Mutating a minibinder against a Salix LRR protein

The target is an R13L1/DRL21-like LRR repeat region domain-containing protein from Salix.

Target sequence: MCPSLSDFPEDGLGSLTQLRELDISGFSEELEAFPAGLVKSFQHLNLSGSLESLWIYGWDKLKSVPHQLQNLTALKSLTIRDFNGEEFEEALPDWLANLFSLRHLYIIGCENLKHLPSSTTIQCLSKLETLWIHGCPLLQENCRKEENGCEWPKISHIQTIEITG

Starting binder: PPPDIDVKALRIFIDGDERTRDVVAYLEEDDEERAERNLAGVKRLLAVPGYRVTVVRADSYEEFARHRRQ

Co-folded model of the target and the binder:
Amino acid sequence: MCPSLSDFPEDGLGSLTQLRELDISGFSEELEAFPAGLVKSFQHLNLSGSLESLWIYGWDKLKSVPHQLQNLTALKSLTIRDFNGEEFEEALPDWLANLFSLRHLYIIGCENLKHLPSSTTIQCLSKLETLWIHGCPLLQENCRKEENGCEWPKISHIQTIEITG
Amino acid sequence: PPPDIDVKALRIFIDGDERTRDVVAYLEEDDEERAERNLAGVKRLLAVPGYRVTVVRADSYEEFARHRRQ
Repeated sequence: MCPSLSDFPEDGLGSLTQLRELDISGFSEELEAFPAGLVKSFQHLNLSGSLESLWIYGWDKLKSVPHQLQNLTALKSLTIRDFNGEEFEEALPDWLANLFSLRHLYIIGCENLKHLPSSTTIQCLSKLETLWIHGCPLLQENCRKEENGCEWPKISHIQTIEITG
Repeated sequence: PPPDIDVKALRIFIDGDERTRDVVAYLEEDDEERAERNLAGVKRLLAVPGYRVTVVRADSYEEFARHRRQ
């Protein structure tokens, strides 16, 4: 069953100035980007500074994690899930450096993702305590110390690293 | 004007296809009076032409996950 929502209300979440946790999924797989109303909401949610935890789900036509998430500078926990498109970018973007409050990063079910952001970007995440990678076979291979993963030097300083398939 | 909706946790999923268009939102709220305002307010905020919007009060992730499957 394909997700059916192909639109989203204009700035539908931006007025929720007390919102701490948001989990949103089910957008239409025919969309090539997140709806404009949701994207606008991320910009406005940043102004309130209240959002601490975000779960966002992708679909096959997405080429990247939406860069507007960089505006959520108070965010403490980010989960990106199911960005499985064949045209999806091979590396997580360096704008993640702007999420300098982030303590927990969960990357789940991103089958074509191969690389983390640059070492410099990860160093900007000075509060990052937990990196959790599940169901990302290519990224997992590159992040495992035991497999001489090229990404391991970027993350070896992180307190808790959980890599499971 | 100031927002009249002070919800703290919101979980939204779309359930259906192009013939059955539902947006289901779950909010967590302990206070009964705030729940009434927030349910109505979120329903108003999520209005999308051609979609049925259902806003329910949920007090756990398991309850949310169960509703997501429907």

All structures and effects here are computed, with none measured by experiment.

Step 1. Binder Y51, a loop residue that touches target S4 and L5 and hydrogen-bonds to the S4 backbone, changes to F. Following this mutation, the complex shows about the same predicted binding, so the starting design stays. F51 only grazes S4, suggesting that the hydroxyl's hydrogen bond is dispensable.

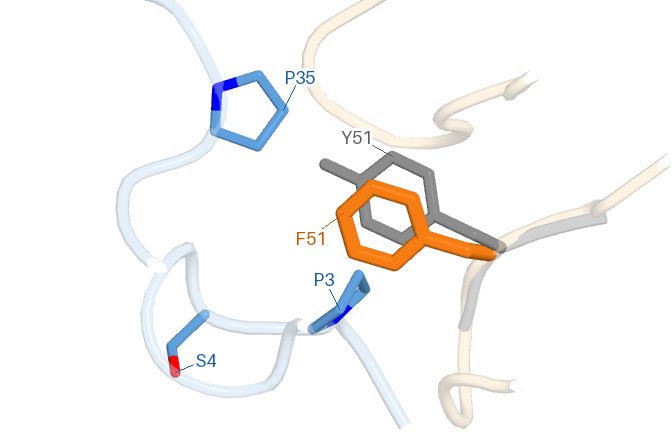
Y to F at position 51 near target P3, S4 and P35, with the old side chain gray, the new one orange and target residues blue. Each close-up shows one of several predicted models, with close polar atoms joined by dashes; only those that persist from model to model count as bonds in the text.

Step 2. The mutations are R to H at position 11 and F to Y at 64. Both old residues touch target D23, and R11 forms a salt bridge with target E21. Probably, the pair leaves the binder binding about as tightly, and it is not kept. H11 still meets D23 but loses the bridge, while Y64 hardly reaches D23. New contacts with target F8 and F27 may compensate.

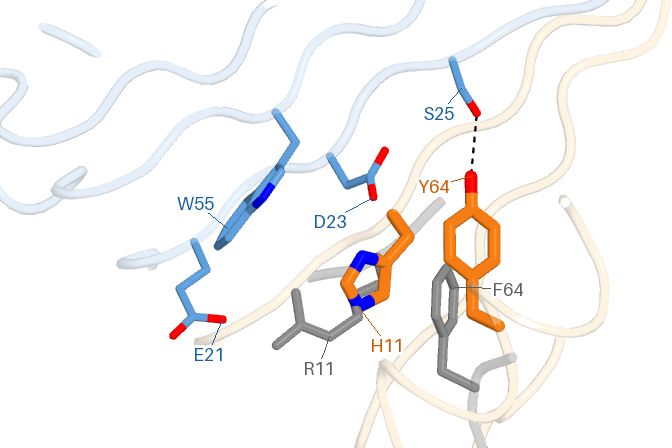
R to H at 11 and F to Y at 64, with target E21, D23, S25 and W55.

Step 3. L changes to M at position 46, in the first helix, where leucine brushes target F8, P9 and L13. Against the target, this makes for a worse predicted binder and is dropped. No reliable pose emerges. Branched leucine may fit beside this hydrophobic patch better than flexible methionine.

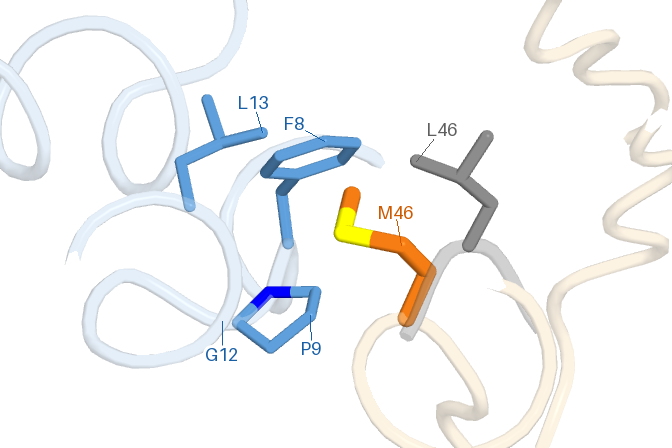
L to M at 46, with target F8, P9, G12 and L13.

Step 4. P changes to L at position 3, which has no stable contact, and V to A at 7, which shares a backbone hydrogen bond with target L19. With these mutations, the binder is predicted to grip worse, and both are discarded. A7 keeps that bond and L3 stays free, but the pose moves and binder R68 loses its hydrogen bond to target Y57. Either mutation could be responsible.

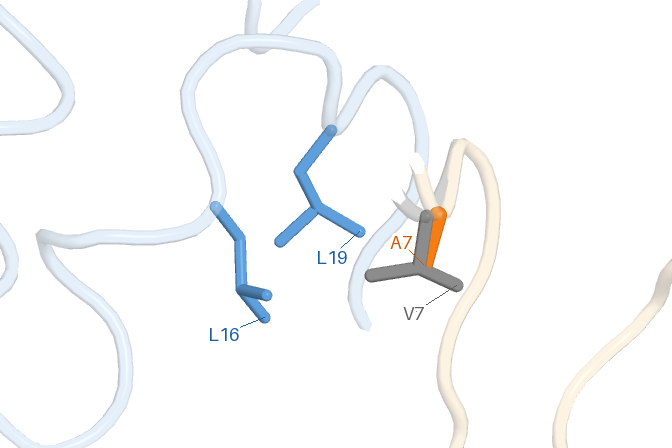
V to A at 7, with target L16 and L19.

Step 5. The mutations are V to Y at position 7 and K to F at 8, where the binder's backbone pairs with target L19, R20 and E21. They yield a binder predicted to grip far less firmly than the best design so far, and are rejected. The model cannot place it reliably. Aromatic rings here may crowd the approach to the target's strand.

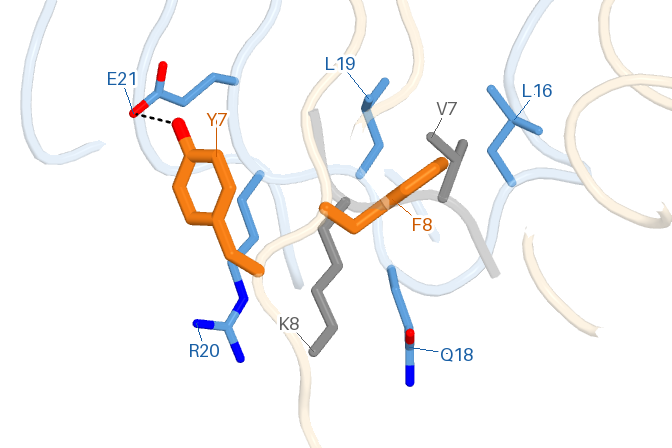
V to Y at 7 and K to F at 8, with target L16 and Q18 through E21.

Step 6. L changes to G at position 10, which pairs through its backbone with target E21 and D23, and V to N at 23, which makes no lasting contact. Following these mutations, predicted binding is severely impaired, and neither is kept. The pose is uncertain. Both remove hydrophobic side chains from binder strands, and glycine favors strands poorly, so the sheet may be destabilized.

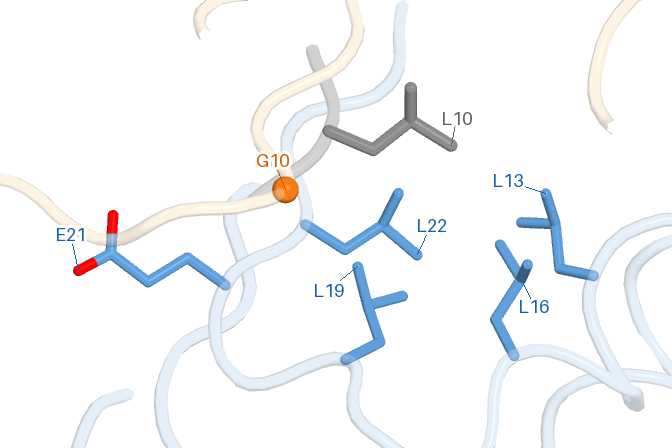
L to G at 10, with target L13, L16, L19, E21 and L22.

Step 7. A changes to L at position 9, where alanine skims target L19 and E21. This probably leaves binding about as tight, so the starting design remains. L9 rests against E21, but extra hydrocarbon beside an acidic residue apparently adds little.

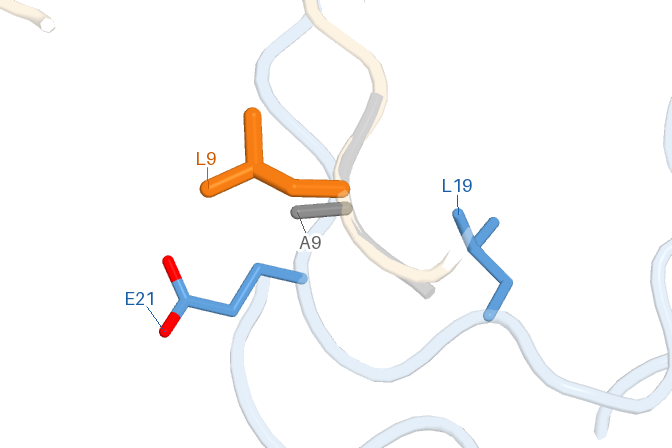
A to L at 9, with target L19 and E21.

Step 8. The mutations are I to V at position 14 and K to A at 43. I14 touches target L5 and shares a backbone hydrogen bond with target S25, while K43 has no regular contact. They make for a far better predicted binder, now the best design so far. V14 keeps the S25 bond and meets target F27, and A43 stays clear. The pose shifts, bringing a salt bridge from binder E28 to target R20 and hydrogen bonds from binder R21 to the target D7 backbone and binder Y61 to target E21. Smaller valine may allow this reseating, though its effect is not isolated.

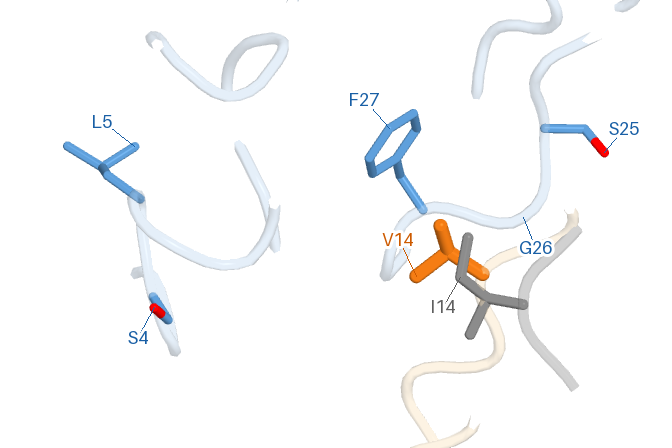
I to V at 14, with target S4, L5, S25, G26 and F27.

Step 9. K changes to I at position 8 and L to D at 46. Besides its backbone pairing, K8 hydrogen-bonds to target Q18 and lies against R20; L46 grazes the target's F8, P9 and L13. With this pair, the modelled grip is much worse, and the step 8 design stays. I8 keeps the pairing and R20 contact but loses the Q18 bond, and D46 loses touch. As in step 3, leucine's removal may matter, here compounded by charge near hydrophobic residues.

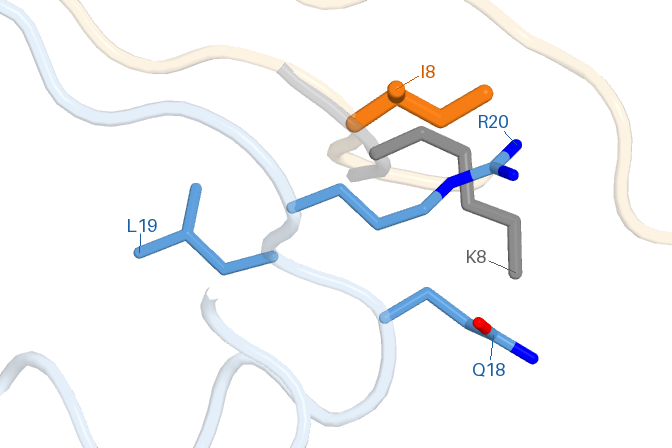
K to I at 8, with target Q18, L19 and R20.

Step 10. The mutations are I to T at position 12 and L to Y at 45. I12 sits against target F8 and I24 and pairs with D23 and S25, while L45 touches target L16. The resulting binder is predicted to grip far less firmly and is set aside. It has no dependable pose. Both mutations put hydroxyls into hydrophobic contacts, a plausible cost.

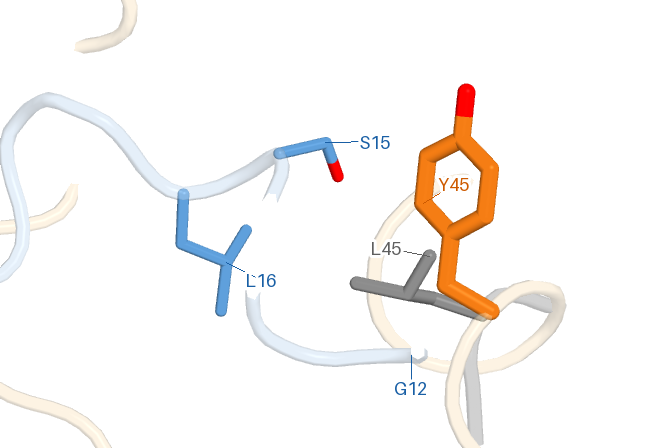
L to Y at 45, with target G12, S15 and L16.

Step 11. R changes to Y at position 68, where arginine forms salt bridges with target E21 and D23 and leans on W55. Following this mutation, the complex shows impaired predicted binding, so R68 stays. Y68 retains only the W55 contact, suggesting that this acidic surface favors the positive charge.

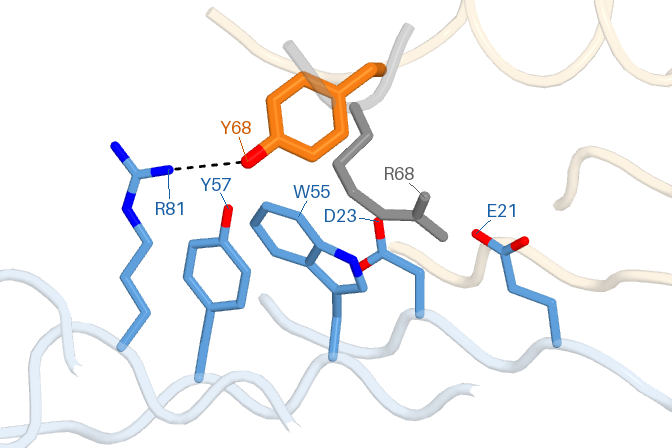
R to Y at 68, with target E21, D23, W55, Y57 and R81.

Step 12. I changes to V at position 12, whose side chain meets target F8 and I24, and Y to W at 61, which hydrogen-bonds to target E21. Probably, this leaves the binder binding far less tightly, and it is dropped. V12 keeps its backbone pairing and I24 contact but loses F8, while W61 touches E21 without the hydrogen bond. Either the shorter side chain or the missing hydroxyl could explain the decline.

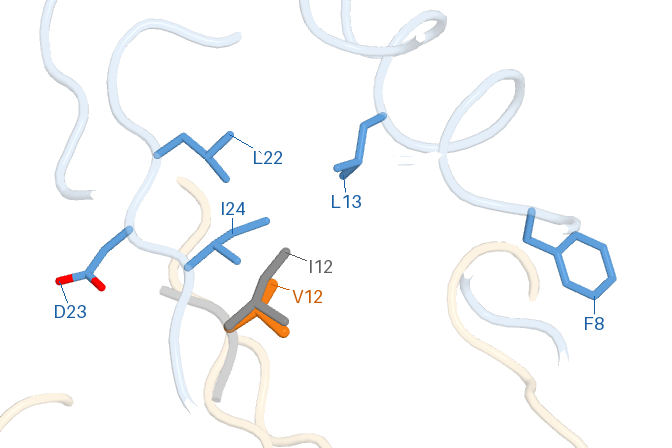
I to V at 12, with target F8, L13, L22, D23 and I24.

Step 13. R changes to E at position 52, in the third strand, with no persistent target contact. This makes for a better predicted binder and becomes the best design so far. E52 is also out of contact. Binder V14 trades its target S25 bond and F27 contact for S4, and binder R21 reaches target L5, but these changes do not clearly explain the gain.

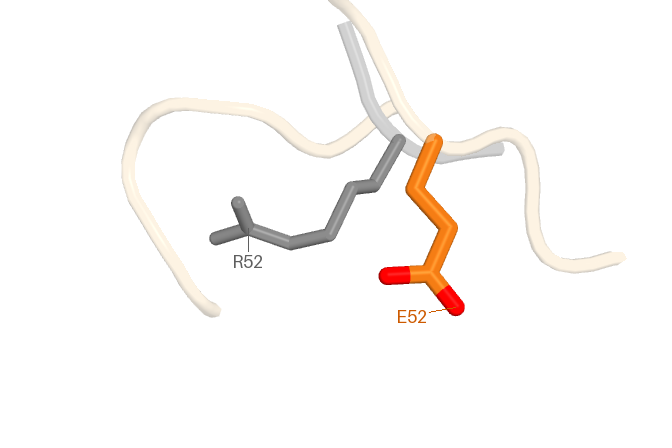
R to E at 52, with no target residue near enough to draw.

Step 14. The mutations are I to K at position 12, which touches target I24 and pairs with D23 and S25, and A to V at 47, which brushes target P9. With them, the binder is expected to grip far worse, and neither is retained. No trustworthy pose appears. Lysine would likely bury a charge among hydrophobic residues, although valine may contribute too.

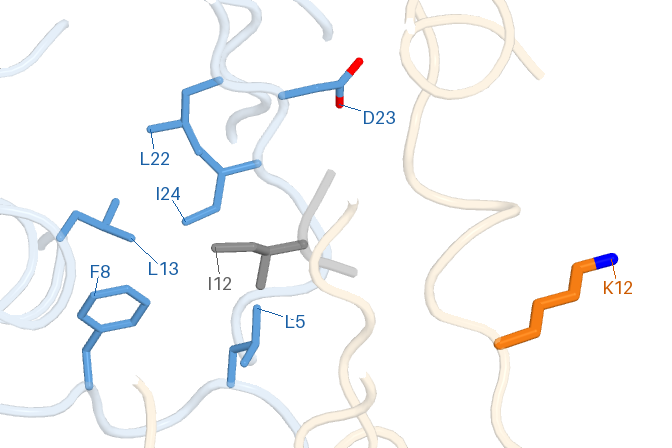
I to K at 12, with target L5, F8, L13, L22, D23 and I24.

Step 15. R changes to A at position 11, which touches target D23, and R to W at 68, which bridges to target E21 and D23. This yields a binder predicted to grip less firmly, so the step 13 design stays. A11 scarcely reaches D23, and W68 touches it without salt bridges. Losing the charge at 68 is a likely cause, as in step 11.

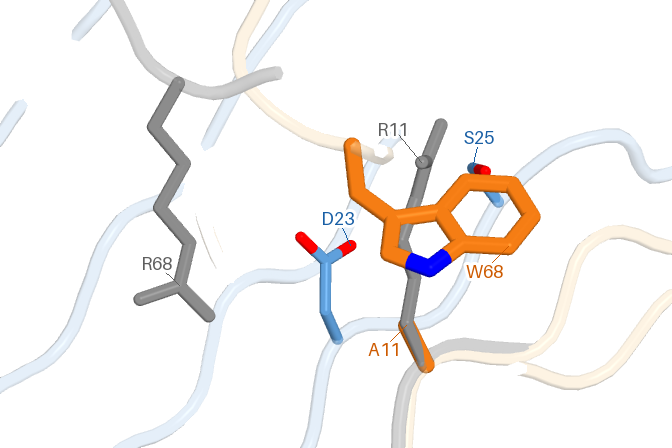
R to A at 11 and R to W at 68, with target D23 and S25.

Step 16. The mutations are R to K at position 21 and E to F at 28. Binder R21 touches target L5 and hydrogen-bonds to the D7 backbone, and binder E28 forms a salt bridge with target R20. Following these mutations, predicted binding is greatly impaired, and both are rejected. Neither new residue holds a contact. Lysine may not reproduce arginine's reach and hydrogen bonding, and phenylalanine cannot form the bridge.

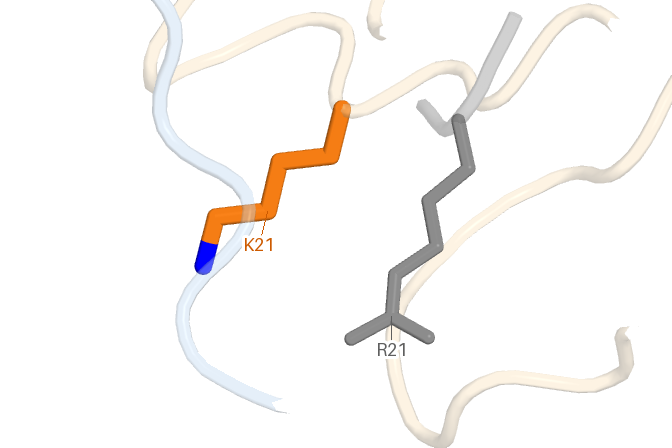
R to K at 21, with no target residue near enough to draw.

Step 17. D changes to S at position 4, which grazes target T17, and E to L at 28, the partner of target R20. Probably, the binder now binds far less tightly, and the pair is discarded. S4 of the binder settles against T17, but L28 makes no lasting contact and the pose moves. The lost salt bridge, shared with step 16, is a reasonable suspect.

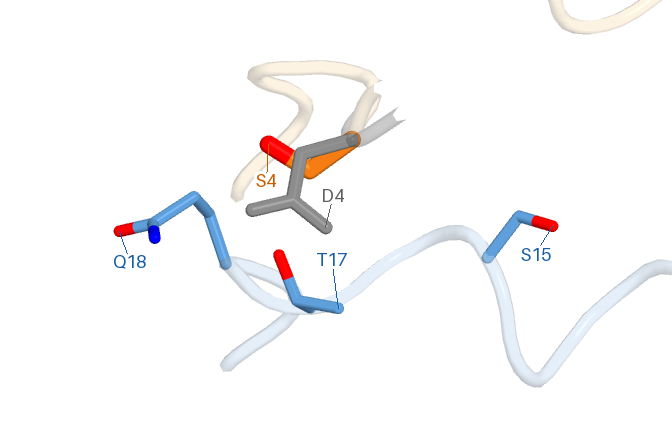
D to S at 4, with target S15, T17 and Q18.

Step 18. The mutations are L to Y at position 10, which touches target L19 and pairs with E21 and D23, and Y to R at 51, which touches target P3. They make for a far worse predicted binder and are not kept. Y10 pairs with target Q18 and R20 instead, R51 makes only glancing contacts, and binder R11 lands near the like-charged target R20. The strand appears to slip out of register, perhaps because tyrosine is too bulky.

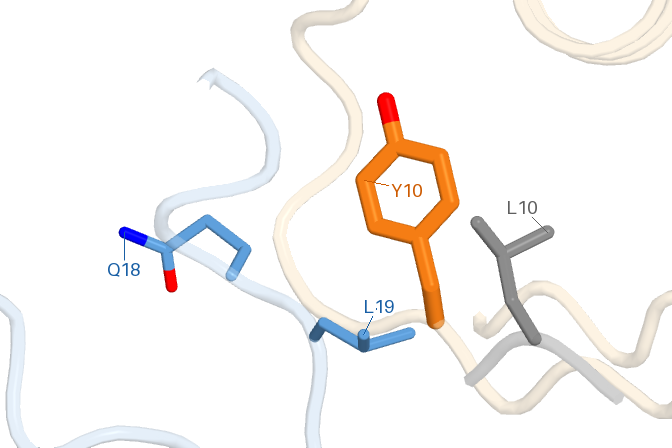
L to Y at 10, with target Q18 and L19.

Step 19. R changes to I at position 11, which lies against target D23, and A to K at 65, which has no stable contact. With these mutations, the predicted grip is better, and both are kept. I11 still touches D23 and K65 stays free. Binder V14 regains target S25 and F27, and binder D4 meets target T17. Isoleucine may steady the strand, and lysine may suit the acidic surface, but their effects are not separated.

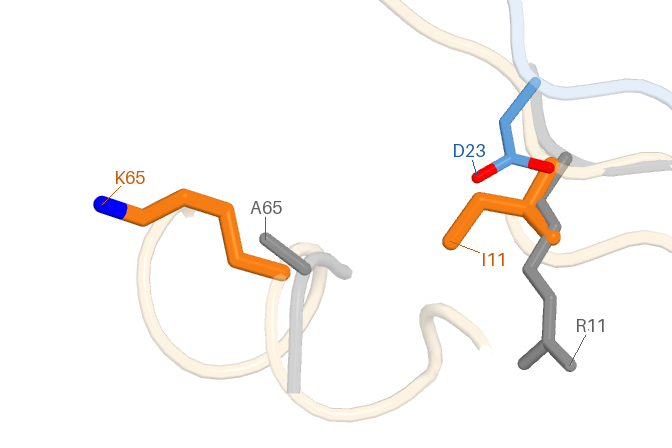
R to I at 11 and A to K at 65, with target D23.

The step 19 design is the best overall, with a confidently modelled interface and far better predicted binding than the start. It carries R to I at 11, I to V at 14, K to A at 43, R to E at 52 and A to K at 65.

Final binder: PPPDIDVKALIIFVDGDERTRDVVAYLEEDDEERAERNLAGVARLLAVPGYEVTVVRADSYEEFKRHRRQ

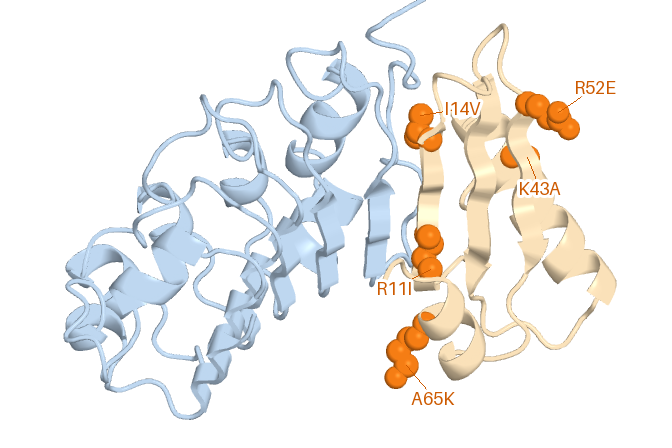
The final complex, with the target pale blue, the binder pale orange and side chains that differ from the start as orange spheres.

The predictions favor a binder whose first strand extends the target's sheet, with binder positions 7, 8, 10, 12 and 14 pairing through the backbone along target L19 to S25. Aliphatic side chains suit the hydrophobic surface alongside: leucine at 10 against target L19, isoleucine at 12 against L22 and I24, valine at 14 against F27, and leucines at 45 and 46 near L13. Position 11 needs no charge and accepts isoleucine.

Among polar contacts, the predictions favor arginine at 68 for target E21 and D23, tyrosine at 61 for E21, arginine at 21 for the D7 backbone, and glutamate at 28, which bridged to R20 in intermediate designs. They disfavor aromatics at 7, 8, 10 or 68, glycine at 10, smaller or polar residues at 12, replacing L46, and hydrophobic residues at 28. Most of these preferences are inferred from paired mutations; those at 46 and 68 also have support from single ones.